Substitutions in a nanobody directed at a Pseudomonas TetR family domain

The site on this target poses the problem of covering an oily surface that has negative charges around it. The target is a TetR family transcriptional regulator C-terminal domain-containing protein from an unclassified Pseudomonas, and the sequence used may be just one domain of it. Its helices present aromatic and aliphatic side chains, which a partner can shield from water, next to carboxylates, which are costly to bury without a hydrogen bond or a countercharge. All structures and binding effects described here are computed, by building and evaluating models of the interface, and none is measured.

Target sequence: MRHDDVRNTLVDILAEWALPFAQLVREGVASGEFRAGLDPDATARFLINALQGSVLRGKVDRTTEPFDDFLALAATLLRADA

Starting nanobody sequence: QVQLVESGGGLVQVGGSLRLSCVVSGSSFLLSLIGWYRQAPGKRREMVADIFVFGLTAYAGSVKGRFTISRDNAKKTSYLQMNNVKPEDTGVYYCRLKDANVYWGQGTQVTVSS

Predicted structure:
Amino acid sequence: MRHDDVRNTLVDILAEWALPFAQLVREGVASGEFRAGLDPDATARFLINALQGSVLRGKVDRTTEPFDDFLALAATLLRADA
Amino acid sequence: QVQLVESGGGLVQVGGSLRLSCVVSGSSFLLSLIGWYRQAPGKRREMVADIFVFGLTAYAGSVKGRFTISRDNAKKTSYLQMNNVKPEDTGVYYCRLKDANVYWGQGTQVTVSS
Repeated sequence: MRHDDVRNTLVDILAEWALPFAQLVREGVASGEFRAGLDPDATARFLINALQGSVLRGKVDRTTEPFDDFLALAATLLRADA
Repeated sequence: QVQLVESGGGLVQVGGSLRLSCVVSGSSFLLSLIGWYRQAPGKRREMVADIFVFGLTAYAGSVKGRFTISRDNAKKTSYLQMNNVKPEDTGVYYCRLKDANVYWGQGTQVTVSS
């Protein structure tokens, strides 16, 4: 597989998820499920990177632990204050 | 509190179809992993299907091509469409929600009759 083909595939995957994640953050803030004041685009970029890294690491290590960590930490990041 | 309520179980003939529903309340449904598990008499509870954001799904090999998991974020509801059911699909089906914690519903009985 050529280097350019791998890079282009990664760019397409990241672009495909970026907009839906930002919309998910906006939806959560509007509904009160996520804390107010989150920057949707920055938060989405972080969540995408963390999710993809967690899935990749889990496949390499044959464990769900990185994904479980992602879920727990993302919940803490997004959770509306009590 | 987080609550999961399953419905849609019942008696279905071999080869038939049934749709299960799980309504979730009291959680941040949007970024949660939602799943369906089942337990037959004398067996351990096993994963049937999981769904995450944006249609990311996983299925047990025994149900691939026959069952479809879906979610409706506006209704905070997950569905399990069971097609071409077999006797081995008989059991109690549980909805599972995972975020920082794991939550289970009460279960709904599915019985496949010949």

Residues are numbered sequentially along each chain, not by an antibody numbering scheme. In the starting model, the binder's CDR1 lays Leu30 and Leu31 against the target surface around Phe21, Leu24 and Phe34, and its backbone hydrogen-bonds to target Glu33. CDR2 brings Phe52, Phe54 and Leu56 to a hydrophobic stretch that includes target Trp17, Phe21 and Phe67. Binder Lys98 in CDR3 forms a salt bridge with target Asp68, as does framework Lys76 with target Glu33. Each mutant is made from, and compared with, the best design so far, called the current lead. The starting nanobody is the first to hold that place.

1. Swapping in asparagine in place of Asp99, in CDR3, is predicted to leave the nanobody a stronger binder of the target. Both side chains only graze target Leu71 and Ala72, so the contacts do not explain the gain. The substitution removes a negative charge while keeping nearly the same shape, which may suit a site that carries acidic residues such as target Asp68. This mutant becomes the current lead.

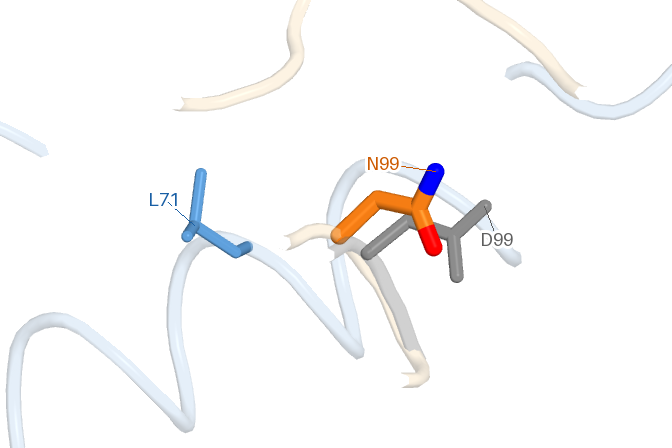
Asparagine in place of binder Asp99 near target Leu71, with the old side chain in gray, the new one in orange and the target's residues in blue. Throughout, dashed lines are the polar contacts of just the one model drawn; the discussion ignores those that don't recur across predictions.

2. Introduce tyrosine in place of Phe52, in CDR2, and what you get is a large decline in predicted binding. The phenylalanine nests among target Leu51, Phe67, Phe70 and Leu71, whereas the mutant cannot be placed on the target with confidence. Tyrosine differs only by a hydroxyl, and this hydrophobic pocket probably offers that group neither room nor a hydrogen-bonding partner. Phe52 stays.

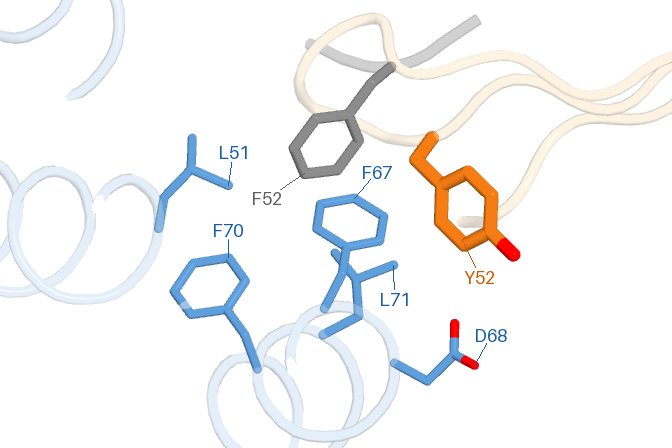
Tyrosine in place of binder Phe52, with target Leu51, Phe67, Phe70 and Leu71.

3. Relative to the current lead, histidine in place of Leu30, in CDR1, weakens the modelled association with the target. The leucine lies against target Leu24, Glu27, Glu33 and Phe34, and its backbone hydrogen-bonds to Glu33. Histidine still meets Leu24 and Glu33 and makes its own hydrogen bond to the latter, but loses Glu27, Phe34 and the backbone bond. A polar ring seems a poor exchange for an aliphatic side chain here, and it is not kept.

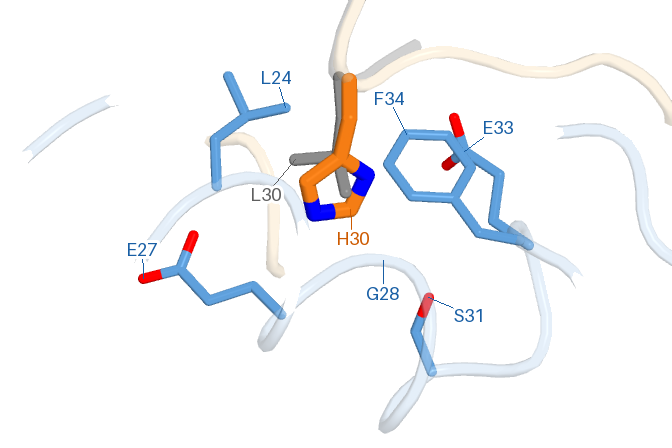
Histidine in place of binder Leu30, with target Leu24, Glu27, Glu33 and Phe34.

4. In terms of predicted binding, proline in place of Phe29 (CDR1) together with arginine in place of Ala100 (CDR3) is a long step backward from the current lead. Before the change, the Phe29 backbone hydrogen-bonds to target Glu33 and Ala100 rests on target Ala72; afterward there is no reliable model of the complex. Proline has no amide hydrogen to donate, and arginine puts a long, charged chain where a methyl group sat. Either could be responsible, and both are dropped.

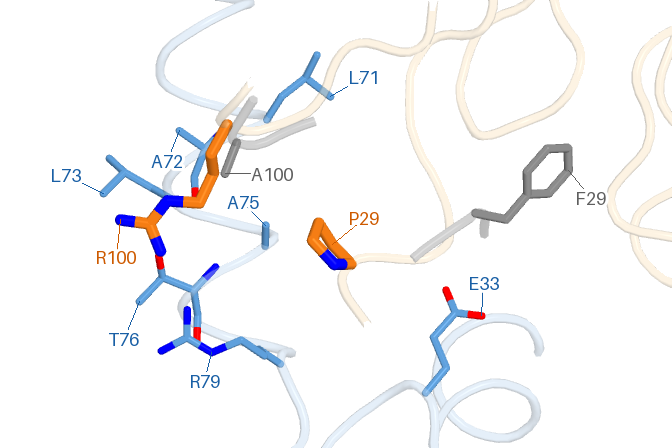
Proline in place of binder Phe29 and arginine in place of Ala100, laid onto the earlier design's pose, with target Glu33, Leu71, Ala72 and Ala75.

5. Swapping in methionine in place of Phe54, in CDR2, is expected to make the nanobody a stronger binder. In the current lead the phenylalanine touches target Trp17, Pro20, Phe21 and Leu24. Methionine keeps these contacts except for Leu24, so the gain does not come from wider coverage. Its flexible, unbranched chain may settle against the target's rings more comfortably than a rigid phenyl group does. The mutant, now carrying Asn99 and Met54, becomes the current lead.

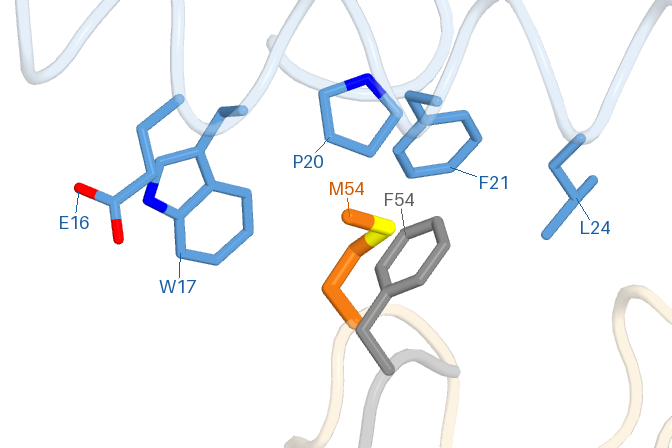
Methionine in place of binder Phe54, with target Trp17, Pro20, Phe21 and Leu24.

6. Introduce glutamine in place of Leu31, in CDR1, and the result is a steep decline in computed binding. The leucine sits against the ring of target Phe21, while the glutamine mutant finds no dependable binding position. The two residues are similar in size, which suggests that the difficulty lies in pressing a water-loving amide onto a nonpolar surface. Leu31 is retained.

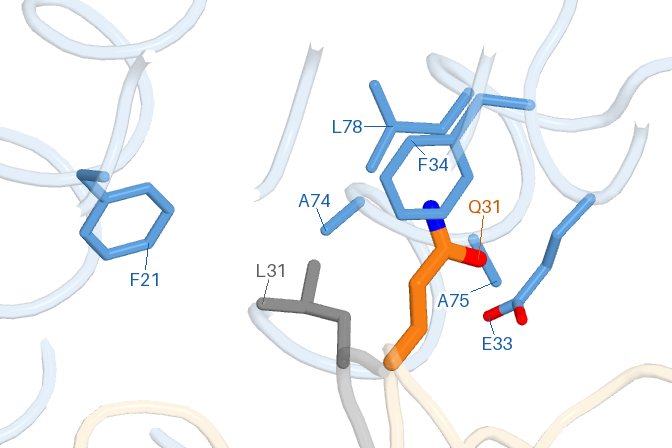
Glutamine in place of binder Leu31, laid onto the earlier design's pose, with target Phe21, Phe34, Ala74 and Leu78.

7. Relative to the current lead, isoleucine in place of Phe52 weakens the predicted association. The shorter, branched side chain only brushes target Phe70 and Leu71 and no longer reaches Leu51 or Phe67. Nearby, binder Leu31 picks up target Leu24, Phe34 and Leu78, but binder Val53 loses Leu24 and Met54 loses Phe21. Being hydrophobic is apparently not enough at position 52, where the pocket seems to need the reach of a phenyl ring. The lead is unchanged.

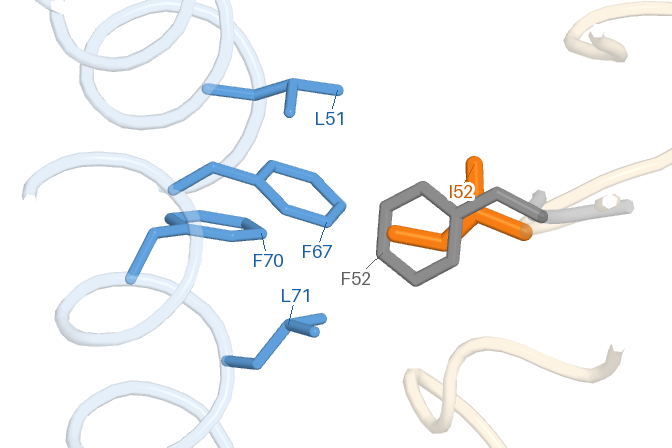
Isoleucine in place of binder Phe52, with target Leu51, Phe67, Phe70 and Leu71.

8. In terms of modelled binding, histidine in place of Leu30, now in the Met54 background, is a major step backward from the current lead. This time histidine preserves the leucine's contacts and backbone hydrogen bond, and adds both a contact with target Gly28 and another hydrogen bond to Glu33. The contacts therefore do not account for the loss. One reading that also fits mutant 3 is that stripping water from the imidazole costs more than its hydrogen bond returns. Leu30 stays.

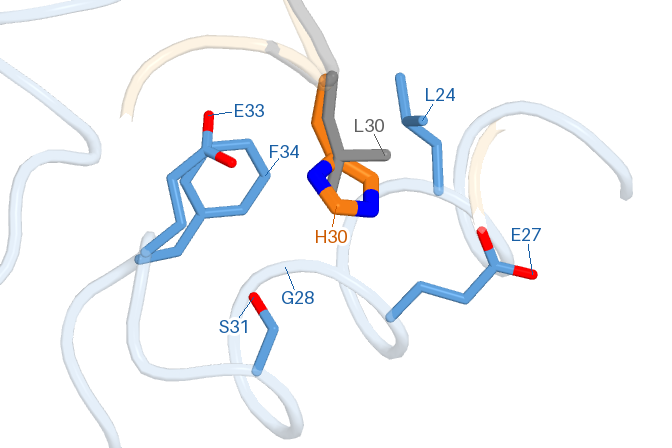
Histidine in place of binder Leu30, with target Leu24, Glu27, Gly28, Glu33 and Phe34.

9. Swapping in tryptophan in place of Leu30 along with isoleucine in place of Met54 is predicted to leave a much weaker binder. Tryptophan loses target Glu27 and the backbone bond to Glu33, isoleucine loses target Pro20, and the nanobody shifts on the surface. Binder Phe29 also gives up its bond to Glu33, binder Leu31 trades target Phe21 for Ala74, and binder Leu33 leaves target Phe67. The bulk of the indole or the branching of isoleucine could drive this displacement, but the pair does not reveal which. Neither is carried forward.

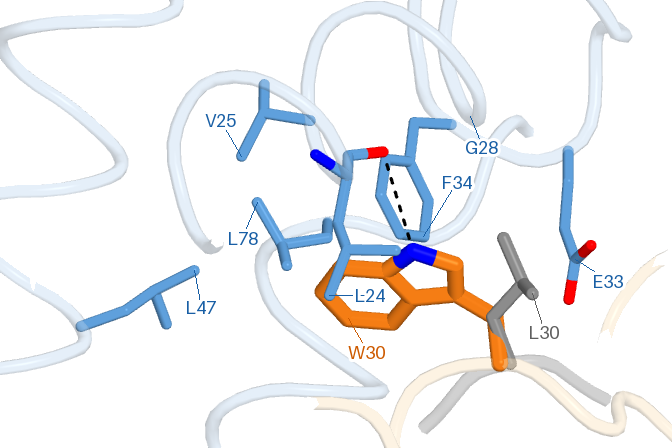
Tryptophan in place of binder Leu30, with target Leu24, Gly28, Glu33 and Phe34.

10. Introduce tryptophan in place of Met54 and predicted binding falls sharply. Methionine spans target Trp17, Pro20 and Phe21, whereas tryptophan holds only Phe21. Added packing between binder Lys98 and target Asp68 does not compensate. Taken with the original phenylalanine, this suggests that position 54 favors a slim, adaptable side chain over a large rigid ring. Met54 remains.

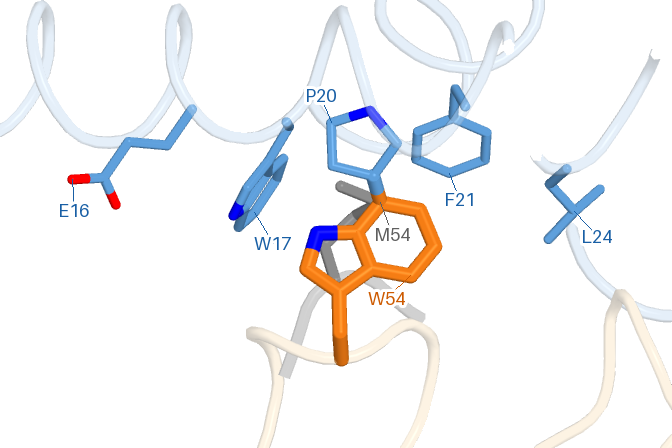
Tryptophan in place of binder Met54, with target Trp17, Pro20, Phe21 and Leu24.

11. Relative to the current lead, methionine in place of Asn99 greatly weakens the computed association. Asparagine makes only glancing contact with target Leu71, yet the methionine mutant has no well-defined placement on the target. So little contact cannot explain so large an effect. Because aspartate and asparagine both give a defined complex, a short polar residue may help maintain the shape of CDR3. Asn99 is kept.

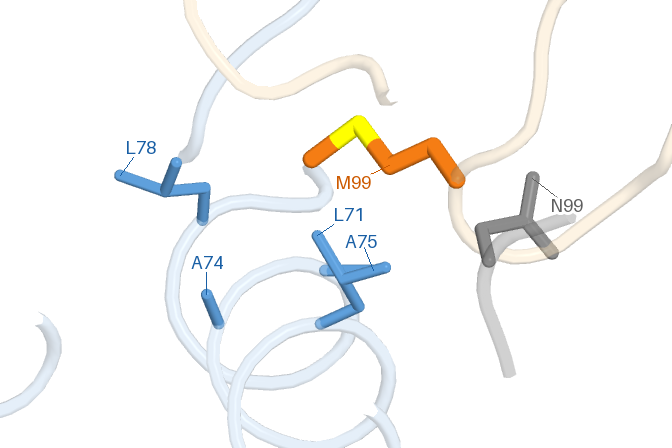
Methionine in place of binder Asn99, with target Leu71, Ala74, Ala75 and Leu78.

12. In terms of predicted binding, proline in place of Ser28 (CDR1) together with serine in place of Ala58 (CDR2) is an improvement over the current lead. Ser28 lies against target Glu33, which proline only skims, and position 58 makes no lasting target contact with either residue. Elsewhere, binder Met54 gains a contact with target Leu24. The benefit may be indirect, for instance through proline stiffening CDR1, but it cannot be assigned to either substitution. Both join Asn99 and Met54 in the new current lead.

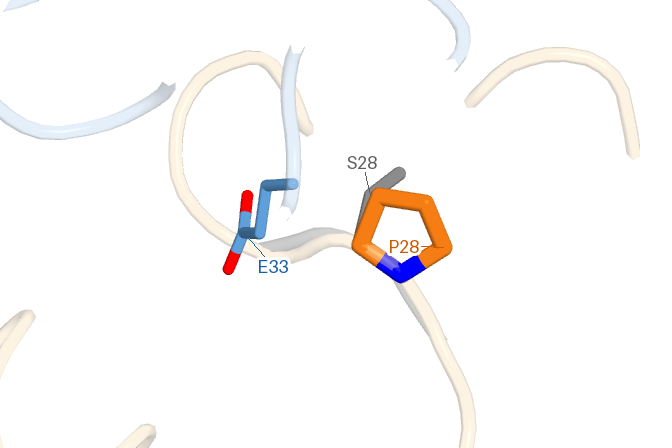
Proline in place of binder Ser28, with target Glu33.

13. Swapping in serine in place of Leu30 and aspartate in place of Leu56, in CDR2, is expected to leave a far weaker binder. In the current lead, Leu30 covers target Glu27, Glu33 and Phe34, and Leu56 leans on target Trp17. The mutant yields no trustworthy arrangement of the complex. Both substitutions replace nonpolar bulk with a small polar group, and aspartate also brings negative charge toward an acidic target. Their shares of the loss are unknown, and both are discarded.

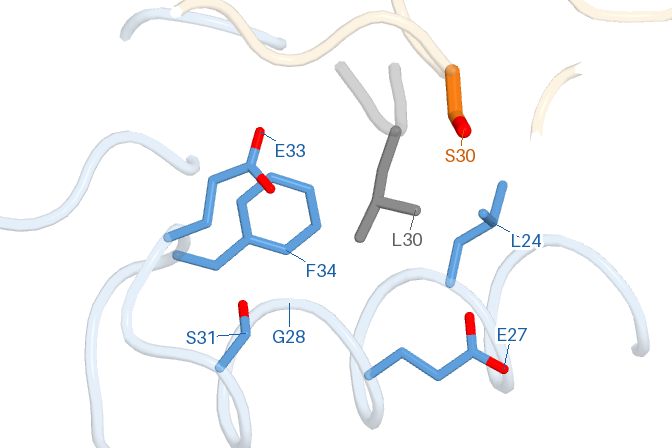
Serine in place of binder Leu30, with target Leu24, Glu27, Glu33 and Phe34.

14. Introduce histidine in place of Leu30 with valine in place of Phe52, and what you get is a large decline in modelled binding. Histidine again makes extensive contact, adding target Leu24, Gly28 and a further hydrogen bond to Glu33, while valine retains only target Phe67 from the phenylalanine's pocket. Binder Leu31 moves from target Phe21 to Leu24, Phe34 and Leu47, and Met54 loses target Trp17 and Pro20. The outcome agrees with the earlier histidine mutants and with isoleucine at position 52, so both substitutions may contribute. Neither is kept.

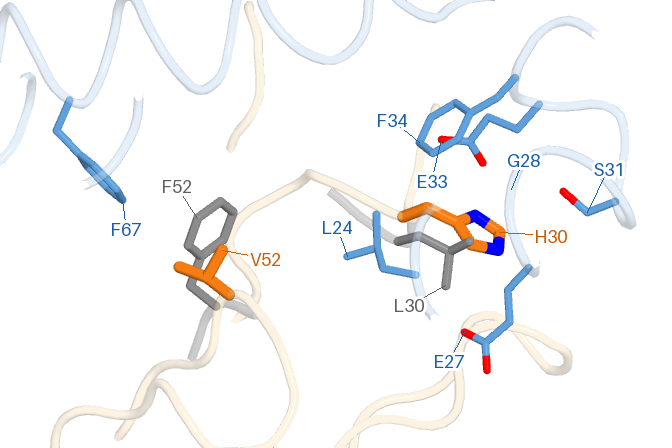
Histidine in place of binder Leu30 and valine in place of Phe52, with target Leu24, Glu33, Phe34 and Phe67.

15. Relative to the current lead, glycine in place of Leu33, in CDR1, severely weakens the predicted association. The leucine has only marginal contact with target Phe67, but without it the nanobody cannot be positioned with any certainty. That contact alone is too slight to explain the result. Leu33 may instead support neighboring binder side chains, whereas glycine would leave a gap and loosen the backbone. The lead stands.

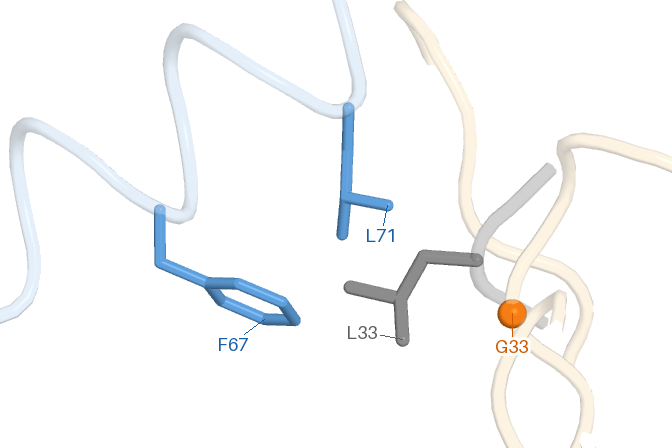
Glycine in place of binder Leu33, with target Phe67 and Leu71.

16. In terms of computed binding, alanine in place of Leu56 combined with arginine in place of Lys98, in CDR3, is a large step backward from the current lead. Arginine preserves the lysine's salt bridge with target Asp68 and its contact with Leu71. Alanine leaves target Trp17 and touches Ile13 instead. Binder Leu31 gains target Ala74, but binder Phe52, Val53 and Met54 lose target Phe70, Phe21 and Leu24, respectively. The lost contacts are concentrated in CDR2, although that does not clear the arginine of a part in them. Both substitutions are dropped.

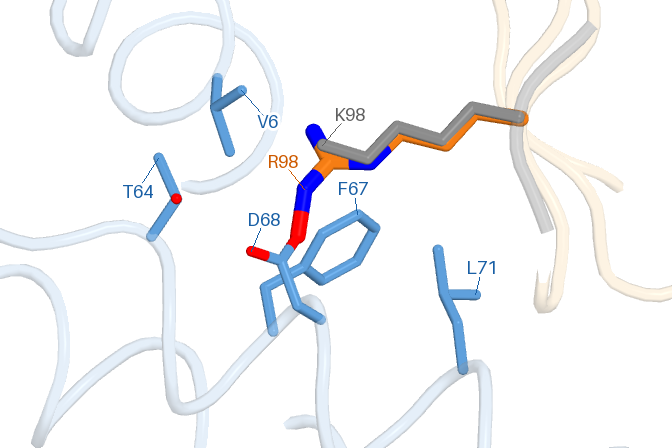
Arginine in place of binder Lys98, with the old binder laid onto the new pose, near target Phe67, Asp68 and Leu71.

17. Swapping in tyrosine in place of Leu56 is predicted to leave the nanobody a weaker binder. Both residues rest on target Trp17, so the contacts offer no clear reason. A medium-sized aliphatic chain may fit against the indole better than a larger ring with a polar tip, a view compatible with the paired mutants carrying aspartate or alanine here. Leu56 is retained.

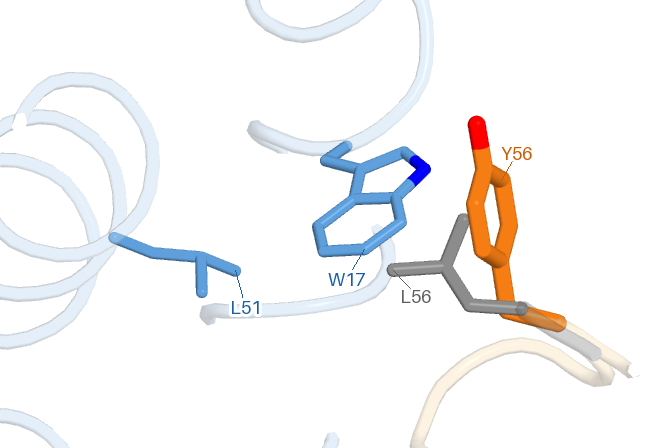
Tyrosine in place of binder Leu56, with target Trp17 and Leu51.

18. Introduce tyrosine in place of Leu33 and expected binding declines steeply. Tyrosine presses on target Phe67, which leucine only grazes, but binder Phe52 loses target Phe70 and Met54 loses target Leu24. The larger ring may prop CDR2 away from the surface. Since glycine also fares badly, position 33 appears to need a side chain of intermediate size, and Leu33 stays.

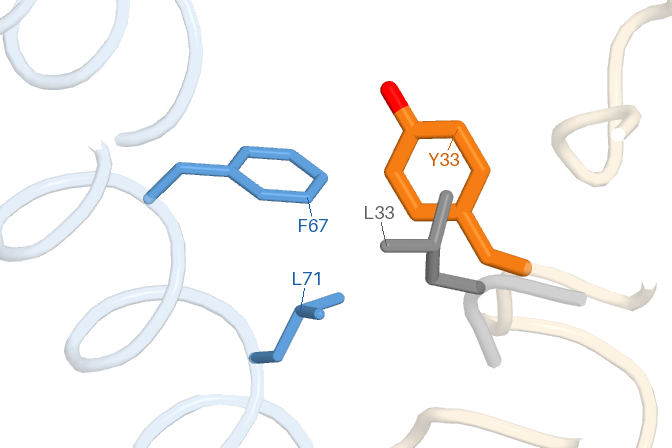
Tyrosine in place of binder Leu33, with target Phe67 and Leu71.

The best design overall is mutant 12, which carries proline in place of Ser28, methionine in place of Phe54, serine in place of Ala58 and asparagine in place of Asp99. It is predicted to bind far better than the starting nanobody, and its modelled interface is of moderate confidence.

Final nanobody sequence: QVQLVESGGGLVQVGGSLRLSCVVSGSPFLLSLIGWYRQAPGKRREMVADIFVMGLTSYAGSVKGRFTISRDNAKKTSYLQMNNVKPEDTGVYYCRLKNANVYWGQGTQVTVSS

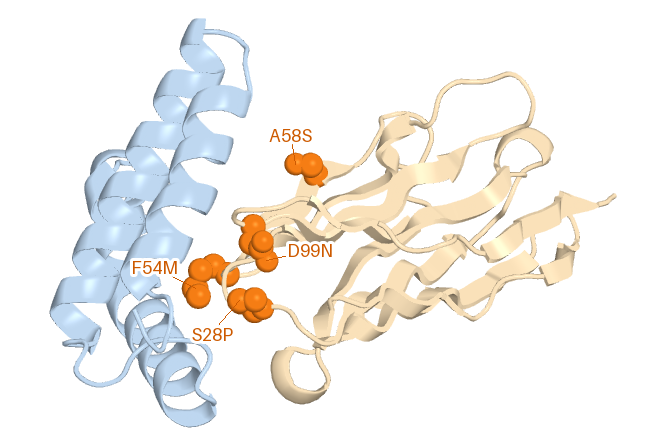
The whole final complex, with the target in pale blue, the binder in pale orange and the side chains that differ from the start as orange spheres.

For this target, the predictions favor closely fitted nonpolar side chains across the hydrophobic face. Binder position 52 does best with phenylalanine, filling the pocket of target Leu51, Phe67, Phe70 and Leu71. Position 54 does best with flexible methionine, lying across target Trp17, Pro20, Phe21 and Leu24 with Val53 alongside. Leucine is preferred at binder position 30 against target Glu27, Glu33 and Phe34, at 31 against Phe21, at 56 against Trp17, and at 33, where its role may be supportive.

At the acidic margin, the favored design keeps backbone hydrogen bonds from binder residues 29 and 30 to target Glu33, and a salt bridge from binder Lys98 to target Asp68. It has a small alanine at position 100 against target Ala72 and a short, neutral asparagine at 99. Binder Pro28 and Ser58 are supported only as a pair.

The predictions argue against polar groups at binder positions 30, 31 and 52, a shorter branched side chain at 52, tryptophan at 54, tyrosine at 33 or 56, glycine at 33 and methionine at 99. They also caution against judging a substitution by its new contacts, since histidine at 30 and tyrosine at 33 can each touch the target more while lowering predicted binding.